Q: The target is Helix-turn-helix type 11 domain-containing protein, from Methylophilaceae.

Target sequence: MVTKHDLMAVMVFHCGNRYGISAKQIAKQLDIPERRVRHLVTKCREDGIAICGHPSTGYFVAQTAAEMQETLDFLKDRALHSLKLASTLSKLPMADLIGQLHLRT

Starting minibinder sequence: QYEDALEMIEEYEKIAEKFKSKKLRRKAKRILKAGRRWIEEAEDPFVEENAKRMIKMMLEDLIERAKREEEEEEESQ

Folding the sequences together gives this model.
Amino acid sequence: MVTKHDLMAVMVFHCGNRYGISAKQIAKQLDIPERRVRHLVTKCREDGIAICGHPSTGYFVAQTAAEMQETLDFLKDRALHSLKLASTLSKLPMADLIGQLHLRT
Amino acid sequence: QYEDALEMIEEYEKIAEKFKSKKLRRKAKRILKAGRRWIEEAEDPFVEENAKRMIKMMLEDLIERAKREEEEEEESQ
Repeated sequence: MVTKHDLMAVMVFHCGNRYGISAKQIAKQLDIPERRVRHLVTKCREDGIAICGHPSTGYFVAQTAAEMQETLDFLKDRALHSLKLASTLSKLPMADLIGQLHLRT
Repeated sequence: QYEDALEMIEEYEKIAEKFKSKKLRRKAKRILKAGRRWIEEAEDPFVEENAKRMIKMMLEDLIERAKREEEEEEESQ
């Protein structure tokens, strides 16, 4: 069974945004579906491994603080966009929705 | 910090040298070489810590694979 460690073993050779590898290329290399690649990337991120980039343009591991910050900014923007949509649909302020996620300030 | 991560690499290099499997020794050696380069070129403590964590996870997995393969070999004897 292909695991997050197998994904990491691919990623250690793709340091820096110029050396990204697409989800399609990873899937071919590991002989798994692209959906499985995105799942393994998520599992790595949940363990605190900053896999940078996007599935369509290429994943890489950060070489610089700027690359790390770029990936963090992308994830924050996605989270904020999702909260804005939830706020609009629910008629609740974003602060109330953040409280429902049990995030502390 | 930087030296702590390279020290970790050196310790894993010593452990991997003792793998009975030539395949696992080669895989560990390749990963550690790439990891050493990544750590040496890291420009930020958070990047270095991320690299250190990822390398540790990969090597601990290889250690477990090596241990399992050696136990299976002994059981089939």

All structures and binding effects here are computational predictions, not experimental measurements.

What does R65→K do in the binder's third helix?

A: It is predicted to be neutral, so the starting design remains the template, the best so far and the basis for the next edit. R65 forms a salt bridge with the target's D6, whereas lysine only grazes that aspartate. Keeping a positive charge nearby may be enough.

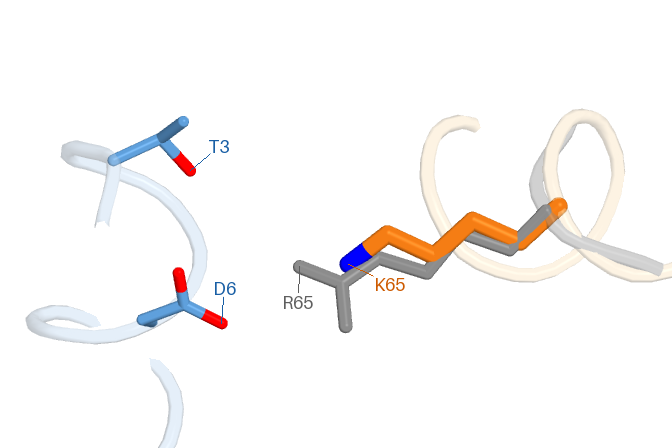
R65→K beside the target's T3 and D6, with the old side chain gray, the new one orange and target residues blue. The close-ups each come from a single predicted structure, whose polar contacts are dashed; the text counts only contacts that most of the models share.

Q: What about K20→G, in a loop of the binder?

A: Computed binding is about the same, and K20 stays. Neither lysine nor glycine makes lasting contact with the target. The binder's V47 loses its packing against the target's A62, apparently at little cost.

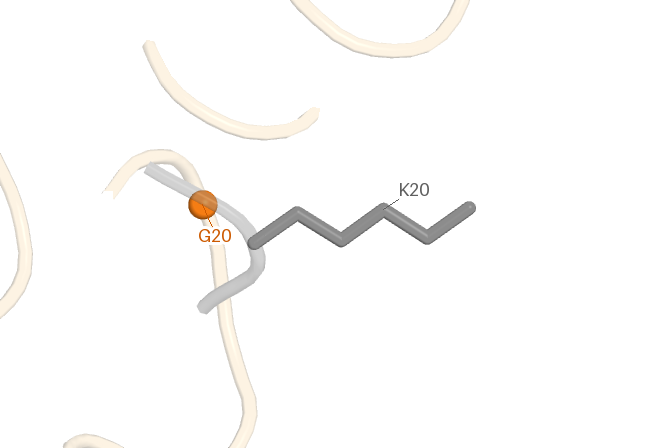
K20→G, with the old binder laid onto the new pose and no target residue near enough to draw.

Q: How does V47→Y, in the third helix, fare?

A: It is far inferior by the score and is dropped. Valine nestles against the target's A62, Q63, T64 and M68, while tyrosine lies against Q63, T64 and A65. The binder also loses the hydrogen bond from W38 to the target's A62 backbone, and its D44 and N50 part from the target's A65 and M68, respectively. The large ring probably keeps its neighbors from seating.

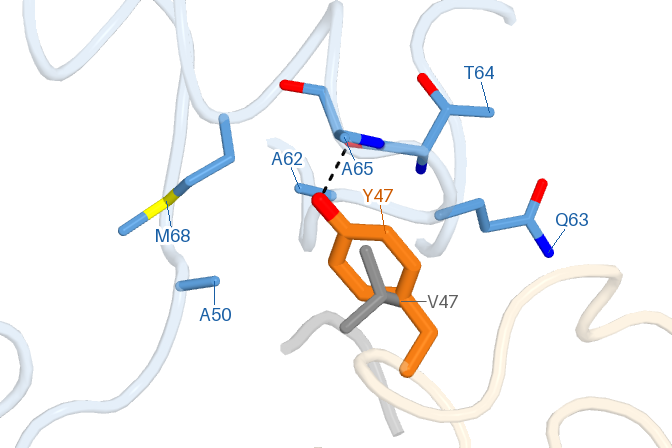
V47→Y among the target's A50, A62, Q63, T64, A65 and M68.

Q: And M58→H, farther along that helix?

A: Computed binding goes down sharply, so the template is unchanged. Methionine rests on a nonpolar patch formed by the target's M8, A9 and V12. The histidine design has no reliably predicted placement, so its contacts can't be interpreted, but a polar ring plausibly suits this patch poorly.

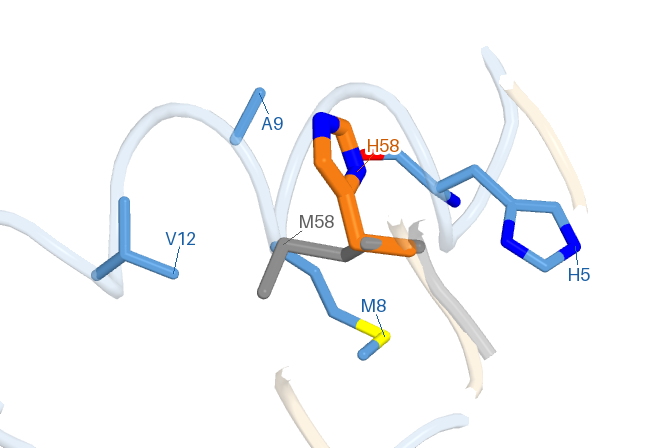
M58→H with the target's H5, M8, A9 and V12.

Q: What happens with R65→A?

A: The edit is predicted to be strongly deleterious, and arginine stays. Alanine cannot form the salt bridge to the target's D6, and the binder's placement becomes uncertain. Since lysine is tolerated, the likely requirement is a long, positively charged side chain.

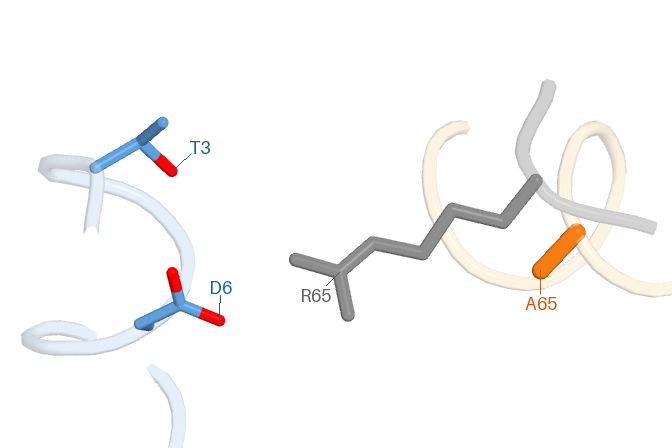
R65→A near the target's T3 and D6.

Q: What comes of R53→Q, also in the third helix?

A: The design scores about level with the template and isn't adopted. Arginine packs against the target's I49, which glutamine only brushes. Hydrogen bonds appear elsewhere, from the binder's E43 backbone to the target's Q63 backbone and from the binder's N50 to the target's G48 backbone. These may offset the lost packing.

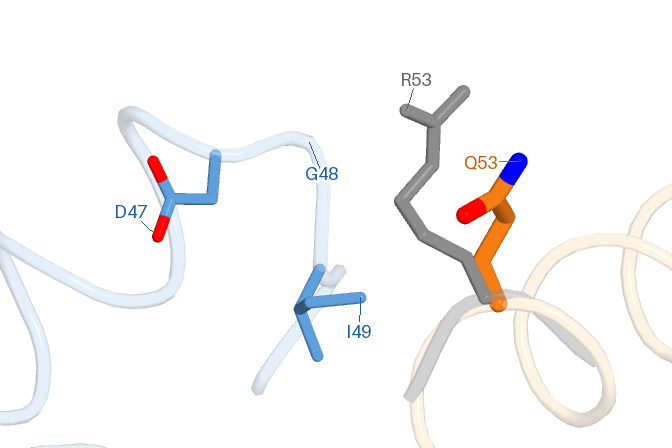
R53→Q beside the target's D47, G48 and I49.

Q: How about E48→R, near the start of that helix?

A: It is predicted to be beneficial, and this design becomes the template. Neither glutamate nor arginine holds a contact with the target, so direct contacts don't explain the gain. Reversing a charge on this glutamate-rich binder might improve longer-range electrostatics, but that is conjecture.

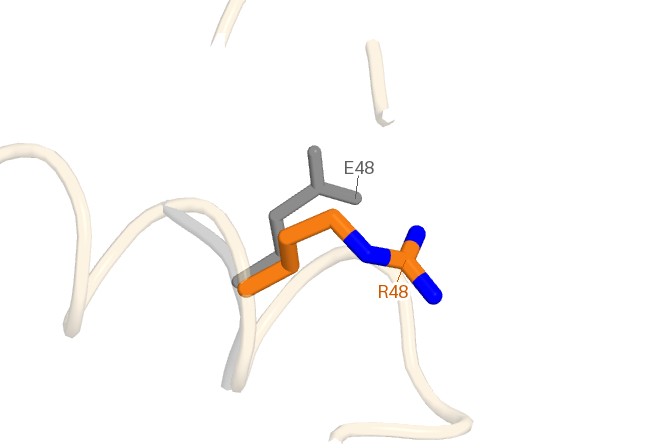
E48→R, with no target residue close enough to show.

Q: What does W38→M do in the second helix?

A: Computed binding goes down relative to the new template, which keeps W38. Tryptophan covers the target's V12, C15 and V61 and hydrogen-bonds to its A62 backbone. Methionine still meets V12 and C15, but misses V61 and has no side-chain donor for that bond. The binder's V47 and N50 also lose touch with the target's M68. Nonpolar character alone seems to do only part of the job.

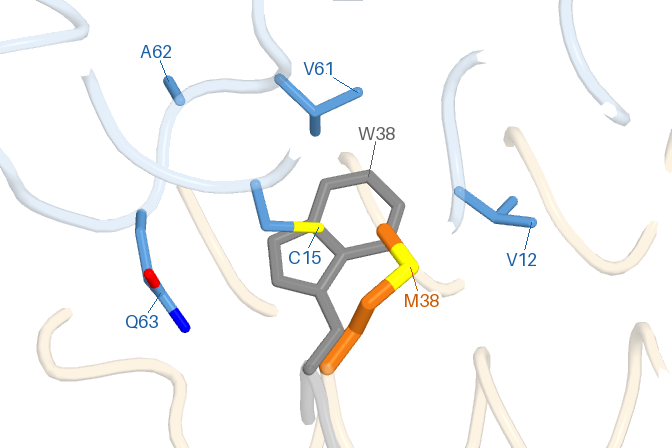
W38→M with the target's V12, C15, V61, A62 and Q63.

Q: Where does V47→L land?

A: Far below the template by the score, so valine stays. Leucine retains contact with the target's Q63 and T64 but loses M68. As with tyrosine, the binder's W38, D44 and N50 lose their respective links to the target's A62 backbone, A65 and M68, although N50 gains packing on the target's I49. Both replacements are larger than valine, suggesting that space here is tight.

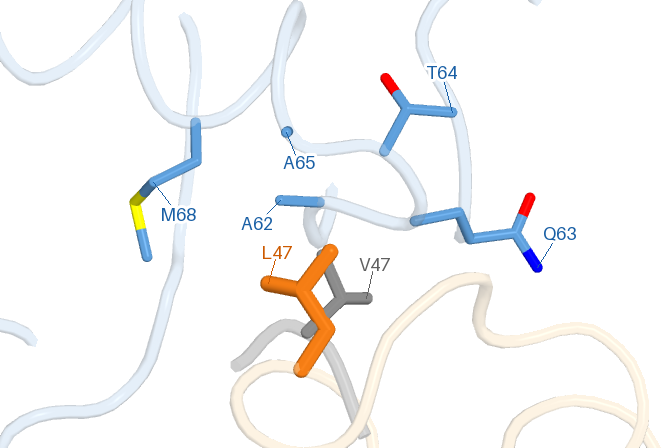
V47→L among the target's A62, Q63, T64, A65 and M68.

Q: And D61→L, in the third helix?

A: This is predicted to be highly deleterious and is discarded. Both aspartate and leucine lie against the target's H5, but the salt bridge between the binder's K27 and the target's D6 disappears. A small, acidic side chain may suit this polar end of the interface better, though the contacts alone don't account for so large a drop.

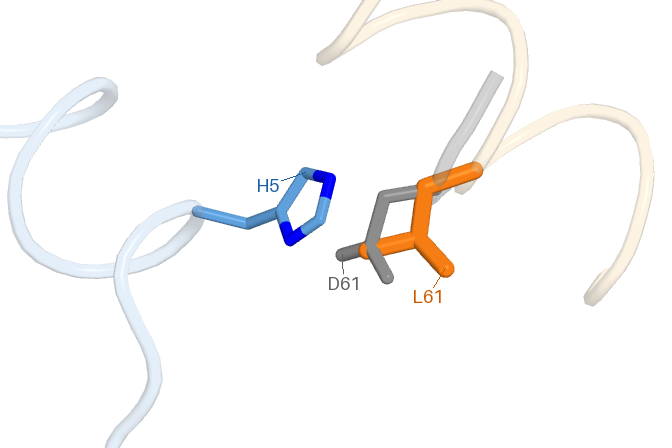
D61→L next to the target's H5.

Q: What is the effect of F46→H, early in the third helix?

A: It is predicted to be neutral, and the template keeps F46. Either ring only skims the target's M68, which may be why a change in polarity matters so little.

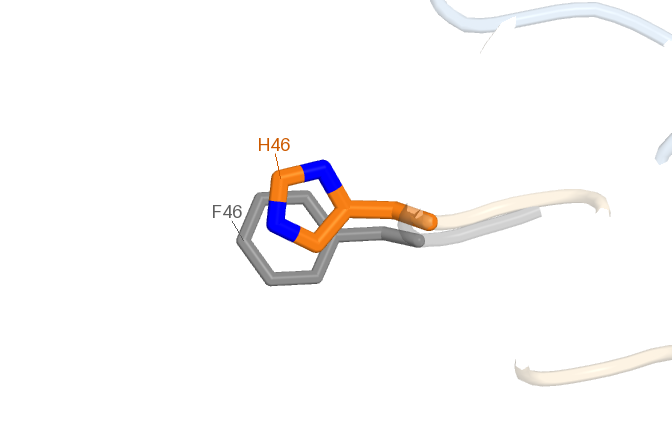
F46→H, with no target residue within drawing range.

Q: How does G35→I, in the second helix, turn out?

A: Computed binding goes down steeply, and glycine is retained. Glycine hardly reaches the target's V12. Isoleucine packs against it, but the binder's W38 loses V12 and gains packing on the target's A62 and Q63. The binder's N50 loses its hydrogen bond to the target's A50 backbone, and its K27 loses the bridge to the target's D6, while its M57 picks up the target's K4. The added bulk appears to displace the tryptophan, so a new contact can cost more than it brings.

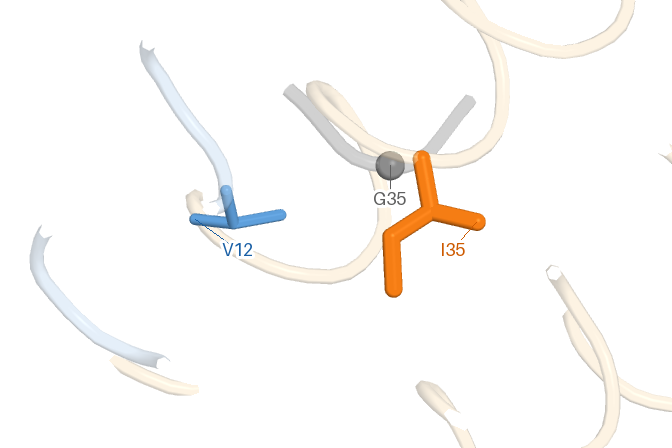
G35→I beside the target's V12.

Q: What does W38→R give?

A: A design that is much inferior by the score, so the template stands. Arginine keeps the contact with the target's C15 and the hydrogen bond to its A62 backbone, but gives up V12 and V61. It also bonds to the target's Q63, while the binder's E41 loses its own bond there. Taken with methionine, this suggests the site favors a broad nonpolar face and a hydrogen-bond donor together, as tryptophan offers.

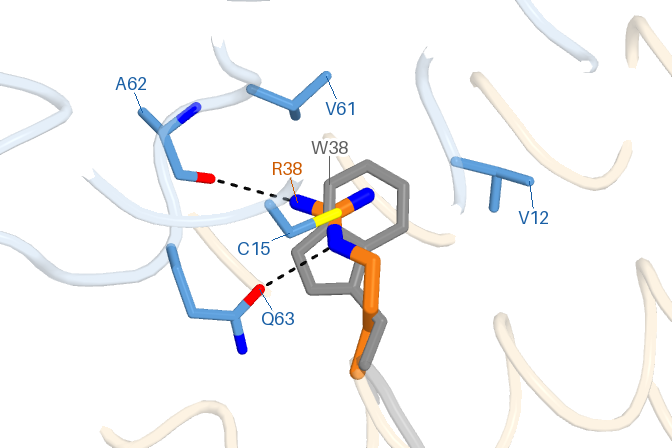
W38→R with the target's V12, C15, V61, A62 and Q63.

Q: What about N50→W, in the third helix?

A: It is predicted to be severely deleterious and isn't kept. Asparagine hydrogen-bonds to the target's A50 backbone and fits against its A50 and M68. With tryptophan, the complex can't be modelled with confidence. A small amide sitting so close to the target's backbone probably leaves no room for a bulky ring.

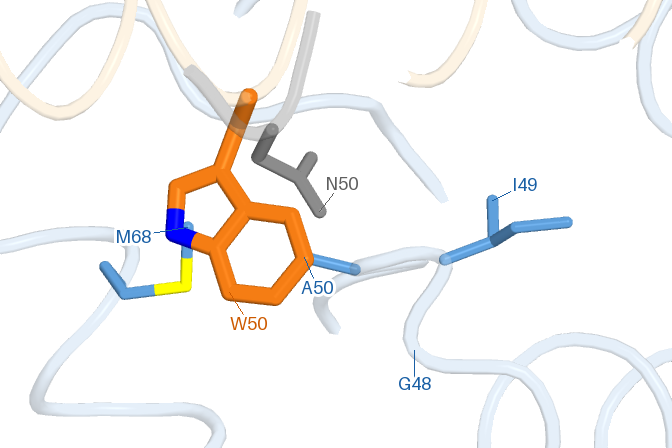
N50→W among the target's G48, I49, A50 and M68.

Q: And E73→A, toward the binder's C terminus?

A: Computed binding holds steady, and the template does not change. This part of the third helix makes no persistent target contact with either residue, consistent with the glutamate being dispensable.

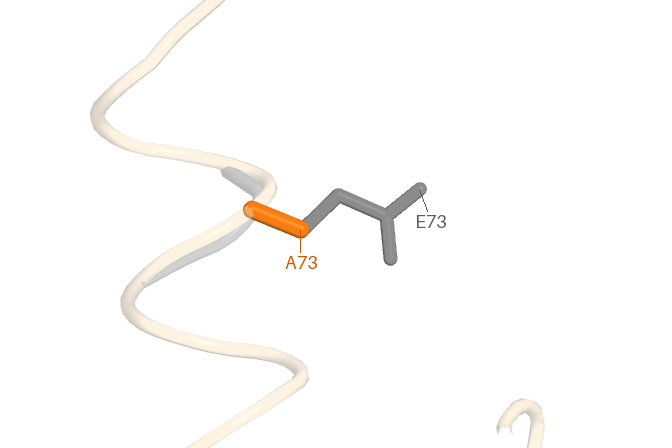
E73→A, with no target residue near enough to appear.

Q: How does M58→I compare with the template?

A: It is superior by the score and is carried forward alongside R48. Isoleucine keeps the packing on the target's M8 and A9 but lets go of V12, while the binder's I31 now settles against the target's V12 and F13. The bridge from the binder's K27 to the target's D6 is lost, so it seems not to be essential. Unlike histidine, isoleucine keeps the position nonpolar, and its shorter reach may let the second helix close in.

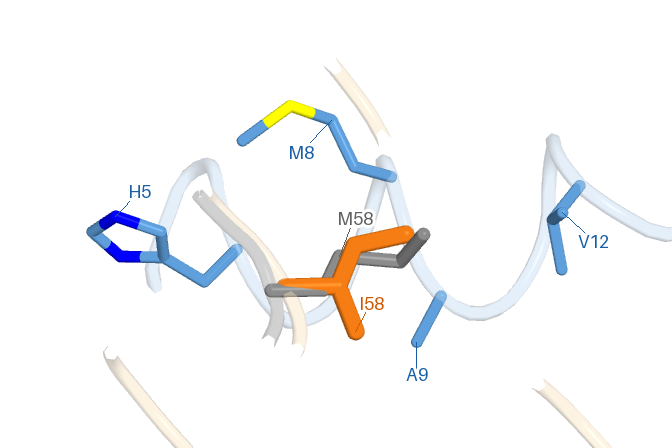
M58→I with the target's H5, M8, A9 and V12.

Q: What does K23→R do in the second helix?

A: The swap is predicted to be neutral, and K23 stays. It preserves the positive charge, and neither side chain engages the target consistently.

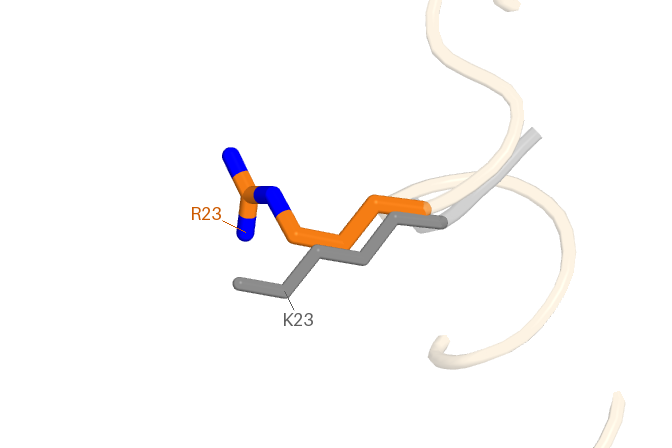
K23→R, with no target residue close enough to draw.

Q: Which design is best overall?

A: The one carrying E48→R/M58→I. It is superior to the start by the score, and its interface is predicted with confidence.

Final sequence: QYEDALEMIEEYEKIAEKFKSKKLRRKAKRILKAGRRWIEEAEDPFVRENAKRMIKMILEDLIERAKREEEEEEESQ

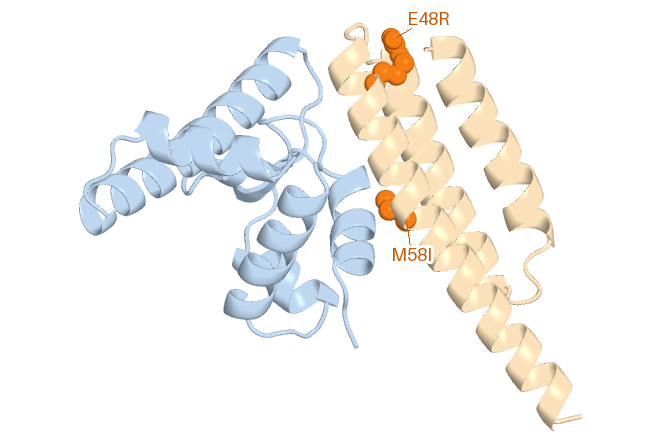
The whole final complex, with the target pale blue, the binder pale orange and the side chains changed by E48→R/M58→I as orange spheres.

Q: What does this target want from a binder?

A: The predictions favor a closely fitted nonpolar core. The binder's M54 lies against the target's M8, M11, V12, I49 and V61, with its M57 alongside, while its R30, I31 and A34 cover the target's F13. These positions are not varied, so their best side chains are unknown. At binder position 58, facing the target's M8 and A9, compact, nonpolar isoleucine is preferred to methionine, and histidine does far worse.

Around that core, the favored binder residues are tryptophan at 38, for packing plus a bond to the target's A62 backbone, small valine at 47, and asparagine at 50, for a bond to the target's A50 backbone. At the polar end, the predictions favor aspartate over leucine at 61, beside the target's H5, and arginine or lysine at 65, near its D6. Arginine at 48 helps computed binding without a lasting contact.

They argue against adding bulk at binder positions 35, 47 and 50, replacing W38 with a side chain that offers only part of its chemistry, and removing the charge at 61 or 65.